The target was the transcriptional regulator BolA from Hyphomicrobiales, possibly a single domain of the full protein.

Target sequence: MAMSAHEIETLICESIPNTTVIIRDLAGDGEHYAAEVISESFRGKSRIQQHKMVYDALKGNMGNVLHALALQTSIPK

The binder was a nanobody (VHH), starting from this sequence: QVQLVESGGGVVQPGRSLRLSCAASGSTFVIFGVGWYRQAPGKQRELVASIDSIDDIINYADSVKGRFTISRDNSKNTMYLQMNSLKPEDTAVYYCYAVALTPISSGIYMLRKYWGQGTQVTVSS

Structure prediction before any mutation:
């Protein structure tokens, strides 16, 4: 089962306000993505906390539909 | 990478108990979620129980509520499934899983689900 880049972006943005998502389908298979997630909501949070926020935003789709997600998190300049 | 190894399966009579274990090992990782799925012959894999590691929220399939208990021992990177009052319909291969975050390069991490090889549980008289 596959999940589109748009669906992933939508889930992240709905859960984490004021967020920019840059996402690529690494193999064109809808199962392996790379995402850069940029949000003011990450300010003051550890790297682990930032990644957990993205994991939670995916609402259980990580490991069901979405097989792997390479992540980079940051705060806006 | 993260490796998961299940143990504790076997053949038991209805009404008896089993405890499954799932040990995680590997290079640097942070576990975000763990749980158990099961798959009976000819059936789809179904979720049995899960723990969200950061929120400690526990979920159970309706068919096992009140009979099964998921737990973990962080000092051993091991999770457990205590299965009480076993029924023939609990017969399946049980797979543990973990959703883990691992580093892949500077500032970039992989978030993915890892699976064990499975352990057979058979409930019959």

The site on the target spanned a helical face (R47, I48, H51, K52, Y55, D56), a loop (M62, G63, N64, H67) and a strand (A68 to Q72). Initially the nanobody's CDR1 and CDR2 met the helix, while CDR3 reached over it and ran along the strand. Residues are numbered sequentially along each chain, without an antibody numbering scheme. All structures and effects on binding were computed from predictions of the interface, not measured. Each round was built on and compared with the working design, the best one up to that point.

## Round 1: V34M

V34M was expected to make a stronger binder and became the working design. Neither valine nor methionine at this CDR1 position held a steady contact with the target. Binder K113 gained a hydrogen bond to the backbone of target G63, so any benefit was probably indirect.

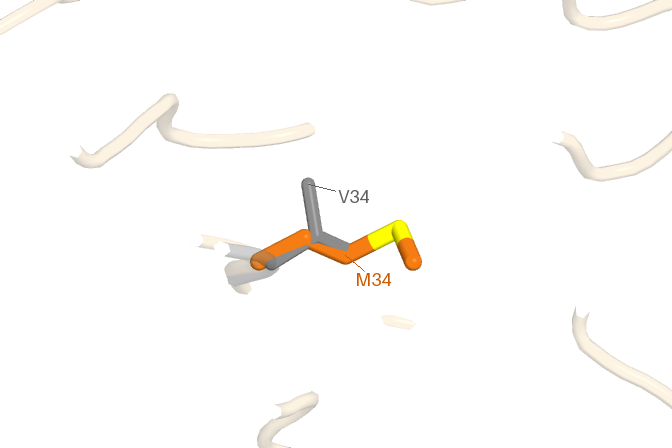
V34M, with no target residue near enough to draw; close-ups show the old side chain in gray, the new one in orange and target residues in blue. Dashes in these pictures mark polar contacts in a single prediction; only those that persist from model to model count as bonds in the text.

## Round 2: V99I + L101E

With V99I + L101E in CDR3, the design was expected to be a stronger binder, and both edits were kept. I99 retained valine's contact with target Y55 and also reached M62. Leucine at 101 had simply rested against target H51, whereas glutamate added a hydrogen bond to it and a salt bridge with R47. An acid plausibly suited this basic, polar patch, though the gain could not be divided between the edits.

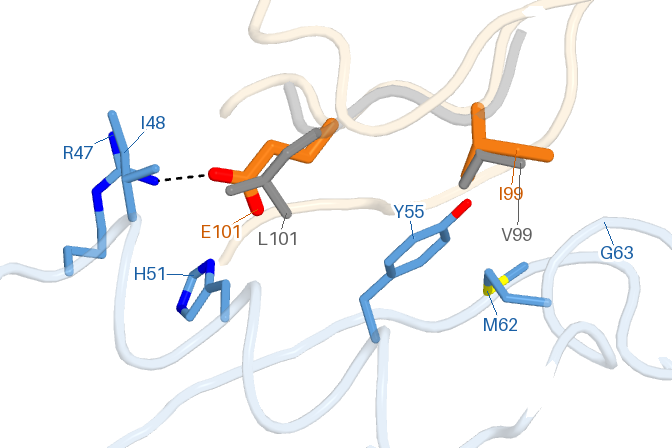
V99I + L101E near target R47, H51, Y55 and M62.

## Round 3: V30Y + G33F + Y109E

V30Y + G33F + Y109E gave what was expected to be a weaker binder and was dropped. In CDR1, Y30 lay against target I48 as valine had, and F33, like glycine, only grazed Y55. In CDR3, E109 replaced tyrosine's packing and hydrogen bond to target R47 with a salt bridge, while binder E101 lost its own bridge to R47. The acids may have competed for one arginine, but no edit was isolated.

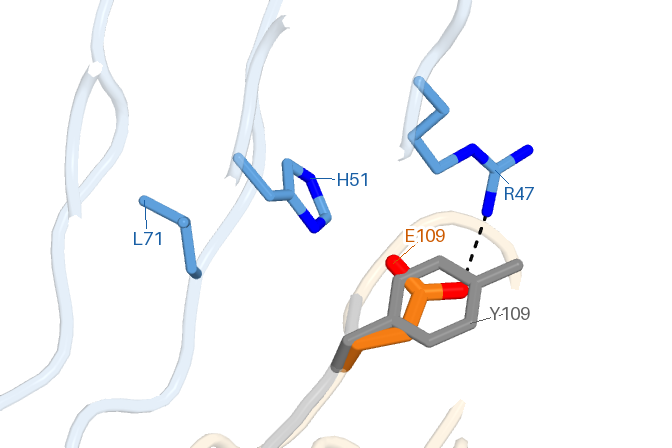
Y109E beside target R47, H51 and L71.

## Round 4: I108V

I108V was expected to bind about as well as the working design, which stayed unchanged. Both side chains sat against target A70 and Q72 on the strand, so isoleucine's extra carbon appeared dispensable.

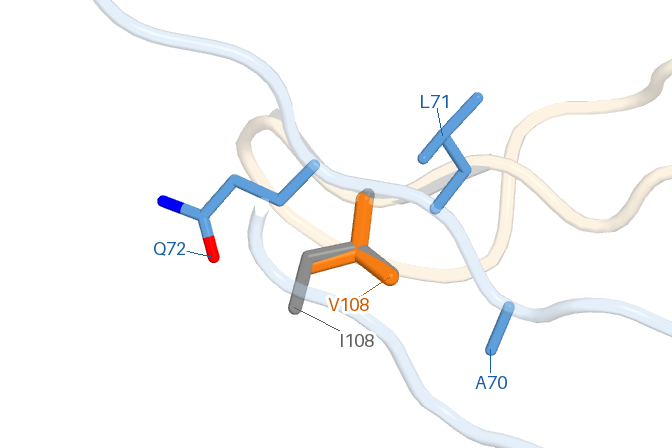
I108V beside target A70, L71 and Q72.

## Round 5: D52T + E101M + Y109F

A much weaker binder was expected from D52T + E101M + Y109F, and it was set aside. In CDR2, T52 lost aspartate's salt bridge with target K52. M101 lay against target I48 and H51 but gave up the bridge to R47 and the hydrogen bond to H51. F109 kept tyrosine's packing without its hydrogen bond to R47. Removing acids that faced the helix's positive charges was a likely cause.

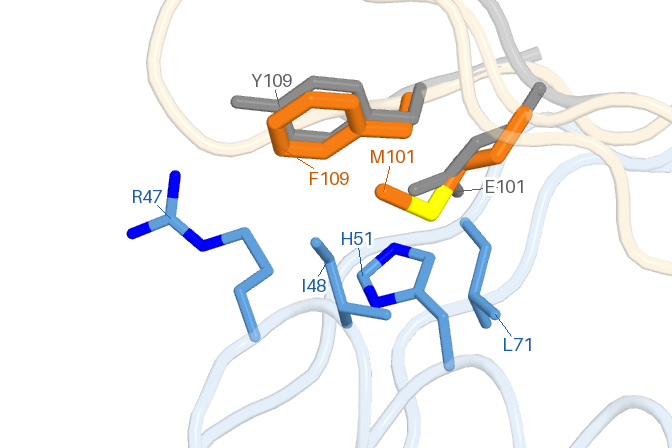
Y109F + E101M near target R47, I48, H51 and L71.

## Round 6: I108V + R112Y

I108V + R112Y left expected binding about the same and was not adopted. V108 again matched isoleucine's contacts. Arginine at 112 had leaned on target A68, and tyrosine did too, adding packing and a hydrogen bond with H67. These extra loop contacts brought no evident benefit.

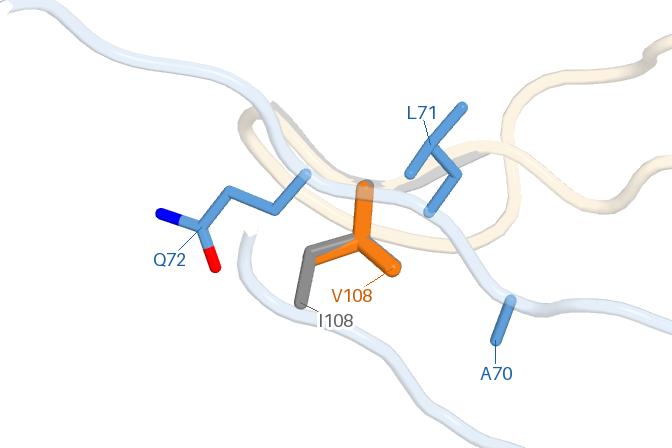
I108V against target A70, L71 and Q72.

## Round 7: G33F + D55S + L111S

The variant G33F + D55S + L111S was expected to be a stronger binder and became the working design. F33 now settled against target Y55, which glycine had hardly reached. In CDR2, S55 gave up aspartate's salt bridge with target K52, but also removed a negative charge near target D56.

In CDR3, S111 kept leucine's contacts with target Y55 and M62 and its main-chain hydrogen bond with L69, and its hydroxyl added a bond to the L69 backbone. Binder E101 gained a hydrogen bond to target Y55, and binder F32 picked up target I48, while binder I99 left Y55. The smaller residue at 111 may have let its neighbours fit better, although this round alone could not assign credit.

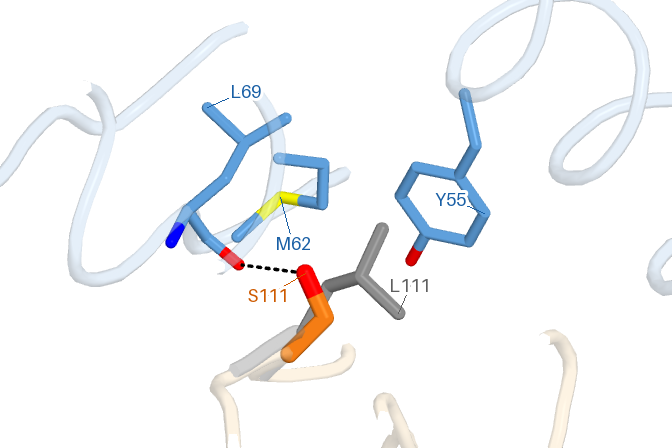
L111S among target Y55, M62 and L69.

## Round 8: F32V

F32V was expected to be a much weaker binder and was discarded. The CDR1 phenylalanine had covered target I48, H51, K52 and Y55, while valine only brushed K52. Binder I99 and S111 also lost target M62. The broad ring appeared to anchor the nanobody on the helix.

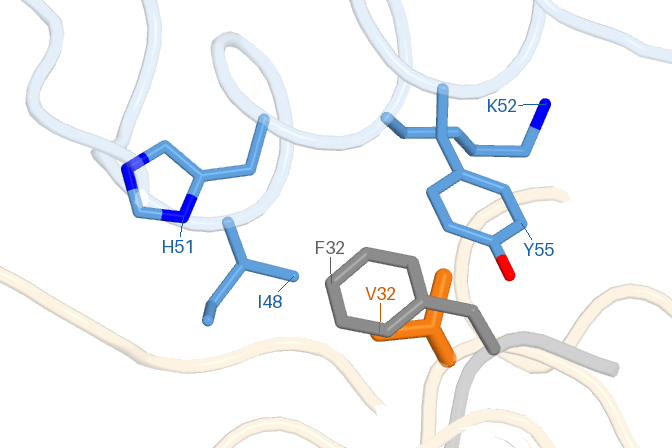
F32V facing target I48, H51, K52 and Y55.

## Round 9: E101W

E101W also produced what was expected to be a much weaker binder, and it was not kept. No reliable binding pose was predicted, so the new contacts were unknown. Tryptophan was much bulkier and lacked the carboxylate that had linked target R47, H51 and Y55, and either difference could have been responsible.

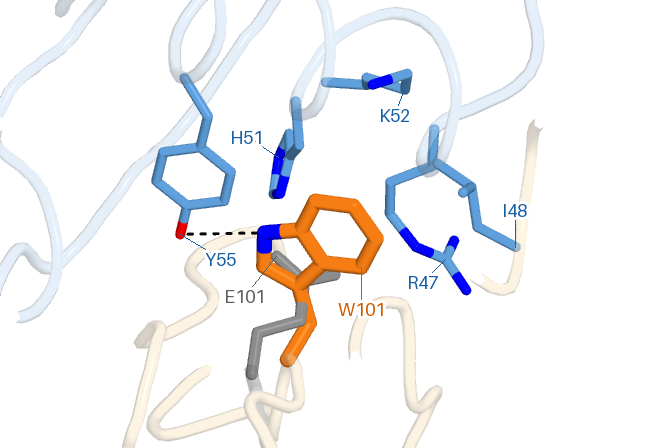
E101W with target R47, H51 and Y55.

## Round 10: I104G

With I104G, the expectation was a weaker binder, so isoleucine stayed. This CDR3 residue had only skimmed target A70, glycine made no steady contact, and binder M110 lost target A68. The contacts explained little, though glycine may have made the loop too flexible.

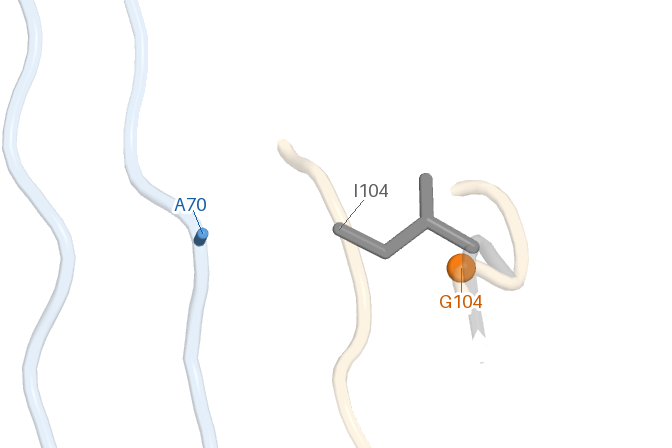
I104G near target A70.

## Round 11: S111L

S111L, a return to the starting residue, was expected to give a weaker binder and was dropped. Leucine lay against target M62 and L69 and kept the main-chain bond, but lost Y55 and the hydroxyl's bond to L69. Binder E101 no longer bonded to target Y55, and binder F32 left I48. This single edit showed that serine was favored here, perhaps for both its small size and its hydroxyl.

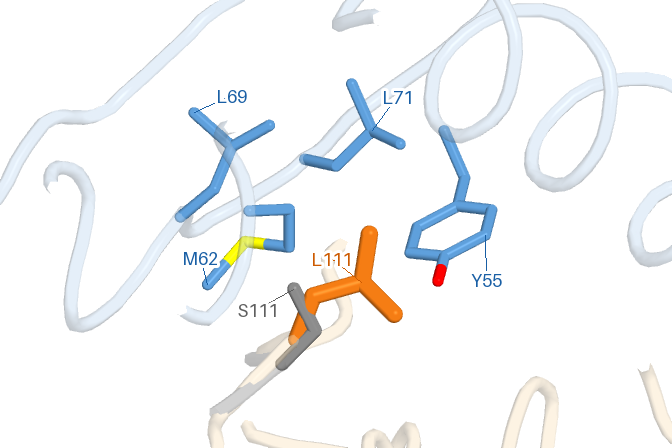
S111L among target Y55, M62, L69 and L71.

## Round 12: F33W + S111R

F33W + S111R was expected to be a weaker binder and was not taken forward. W33 extended phenylalanine's contact with target Y55 to K52 and G60. R111 bonded to the backbone of target L66, but lost serine's side-chain bond to L69 and its contact with M62. Wider reach did not help, and either edit could have carried the cost.

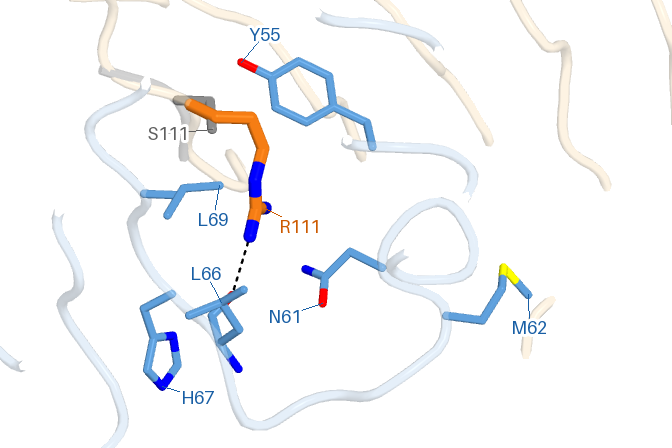
S111R near target Y55, M62, L66 and L69.

## Round 13: I104L + S111W + R112Q

Combining I104L + S111W + R112Q gave what was expected to be a much weaker binder, which was discarded. L104 stayed at the fringe of target A70, and Q112 loosened the contact with A68. W111 spread across target H51, V54, Y55, M62, L69 and L71, yet binder F32 lost I48 and K52, and binder E101 lost its bond to Y55. The large ring may have displaced these neighbours.

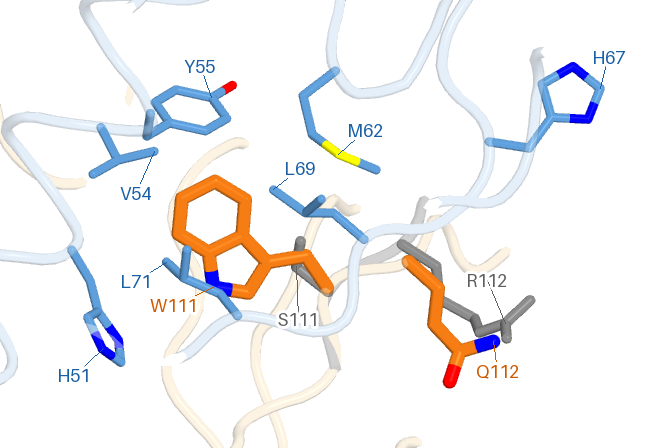
S111W + R112Q near target H51, Y55, M62, H67 and L69.

## Round 14: Y109F

For Y109F, expected binding was essentially unchanged, and tyrosine was retained. Phenylalanine lost the hydrogen bond to target R47 but preserved the packing on R47 and H51 and the main-chain bond with L71. The hydroxyl therefore seemed optional, which pointed to the acid replacements as the likelier problem in round 5.

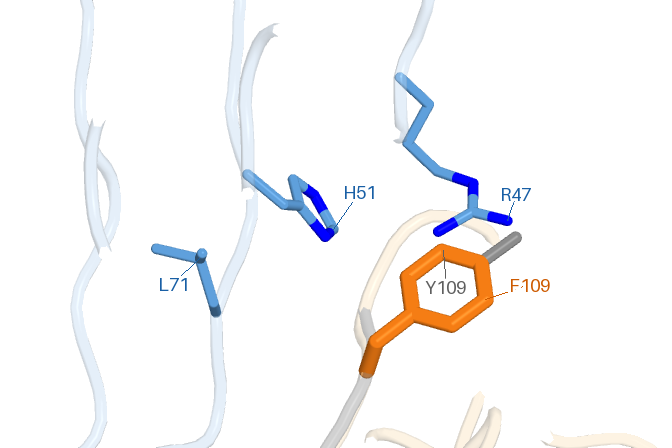
Y109F beside target R47, H51 and L71.

## Round 15: I104L + Y109I + S111F

I104L + Y109I + S111F was expected to be a much weaker binder and was set aside. L104 again hardly met target A70. I109 touched target H51 and L71 but lost R47. F111 contacted target H51, M62, L69 and L71, while serine's hydroxyl bond and binder E101's bond to target Y55 disappeared. Both the missing ring at 109 and the bulk at 111 could have contributed.

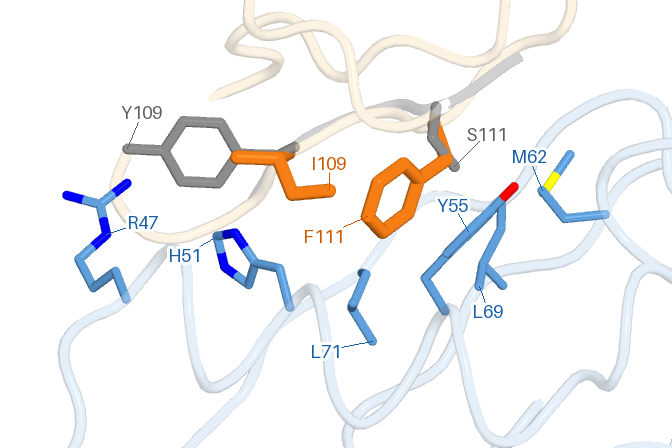
S111F + Y109I near target R47, H51, Y55, M62 and L69.

## Round 16: G107Q + S111V + K113H

A weaker binder was expected from G107Q + S111V + K113H, all in CDR3, and none was kept. Q107 gained packing and a hydrogen bond with target Q72, which glycine had only brushed. H113 kept target G63 but traded lysine's bond to N64 for contact with H67. Of serine's contacts, V111 retained only the main-chain bond with target L69, suggesting that a modestly sized nonpolar residue was no substitute, though it was not tested alone.

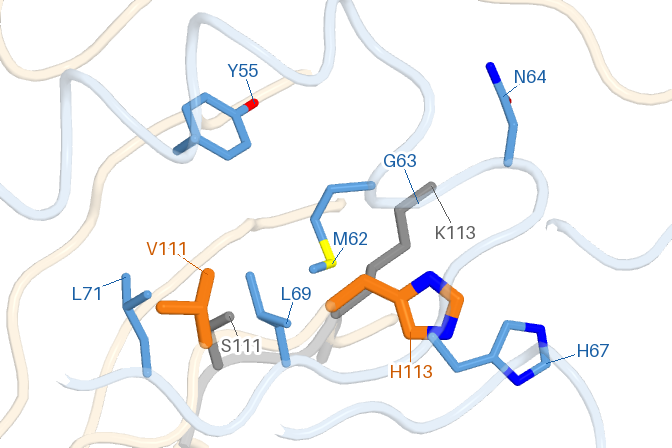
S111V + K113H near target Y55, G63, N64, H67 and L69.

## Round 17: I99G + I104E + Y109D

The I99G + I104E + Y109D variant was expected to be a much weaker binder and was dropped. It could not be placed on the target with confidence. The edits removed the side chains that had lain against target M62 and G63 (I99) and R47 and H51 (Y109), and added acids to CDR3, but their individual effects were unknown.

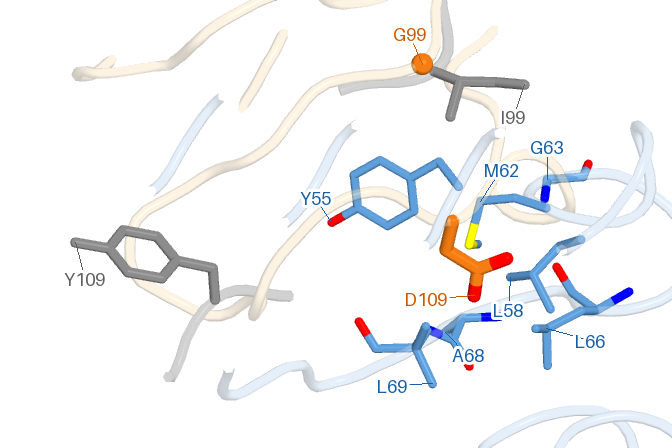
Y109D + I99G laid onto the earlier design's pose, with target Y55, M62, G63 and L69.

## Round 18: V30R + G107F + M110Y

V30R + G107F + M110Y was expected to be neither a stronger nor a weaker binder, so the working design stood. R30 kept valine's contact with target I48, and F107 gained packing on Q72. Y110 held target A68 and A70 but lost methionine's contact with L69. These positions seemed to accept larger residues, unless gains and losses cancelled.

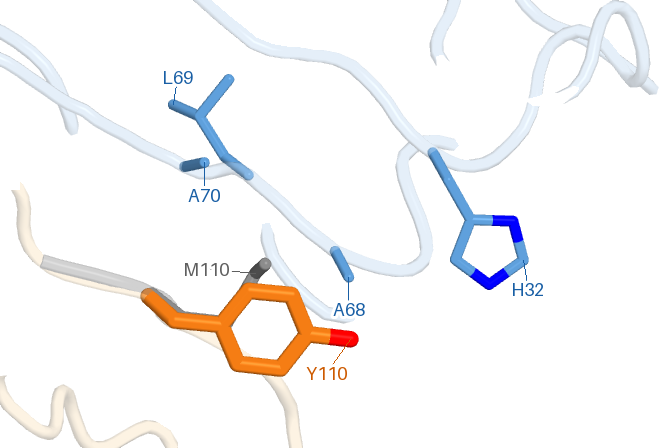
M110Y beside target H32, A68, L69 and A70.

## Round 19: I54Y + S111L + R112V

With I54Y + S111L + R112V, the design was expected to be a weaker binder and was not adopted. In CDR2, Y54 added target I48 to isoleucine's contact with K52. V112 rested on target A68 as arginine had. L111 again lacked the hydroxyl bond, and binder E101 and F32 lost target Y55 and I48 respectively. This repeated round 11, so S111L could account for the decline.

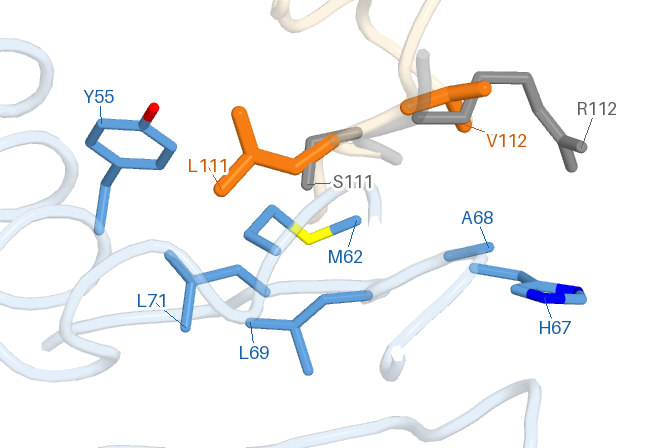
S111L + R112V near target Y55, M62, A68 and L69.

## The final design and what the target favored

The best design came from round 7 and carried G33F + V34M + D55S + V99I + L101E + L111S. It had a confidently predicted interface and was expected to be a much stronger binder than the start.

Final sequence: QVQLVESGGGVVQPGRSLRLSCAASGSTFVIFFMGWYRQAPGKQRELVASIDSISDIINYADSVKGRFTISRDNSKNTMYLQMNSLKPEDTAVYYCYAIAETPISSGIYMSRKYWGQGTQVTVSS

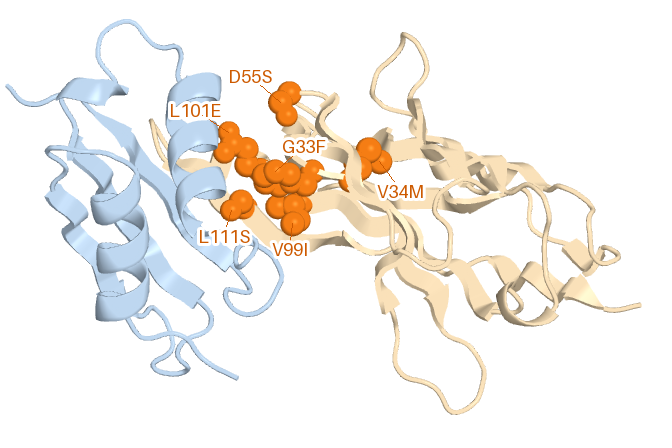
The final complex, with the target in pale blue, the binder in pale orange and side chains that differ from the start as orange spheres.

On the target's helix, the predictions favored a broad aromatic at binder position 32, covering I48, H51, K52 and Y55, and glutamate at 101, linking R47, H51 and Y55. Binder D52 paired with target K52, and binder F33 and I99 contacted target Y55 and M62, though none of these was tested alone. Along the strand, binder positions 109 and 111 made main-chain bonds with target L71 and L69. Position 109 did equally well with tyrosine or phenylalanine, while 111 did best with small, polar serine.

Binder positions 30, 107, 108, 110 and 112 appeared more forgiving. The predictions argued against shrinking F32, replacing E101 with a hydrophobic residue, putting glycine at 104 or enlarging S111. Every variant without a ring at 109 also fared worse, though always alongside other edits.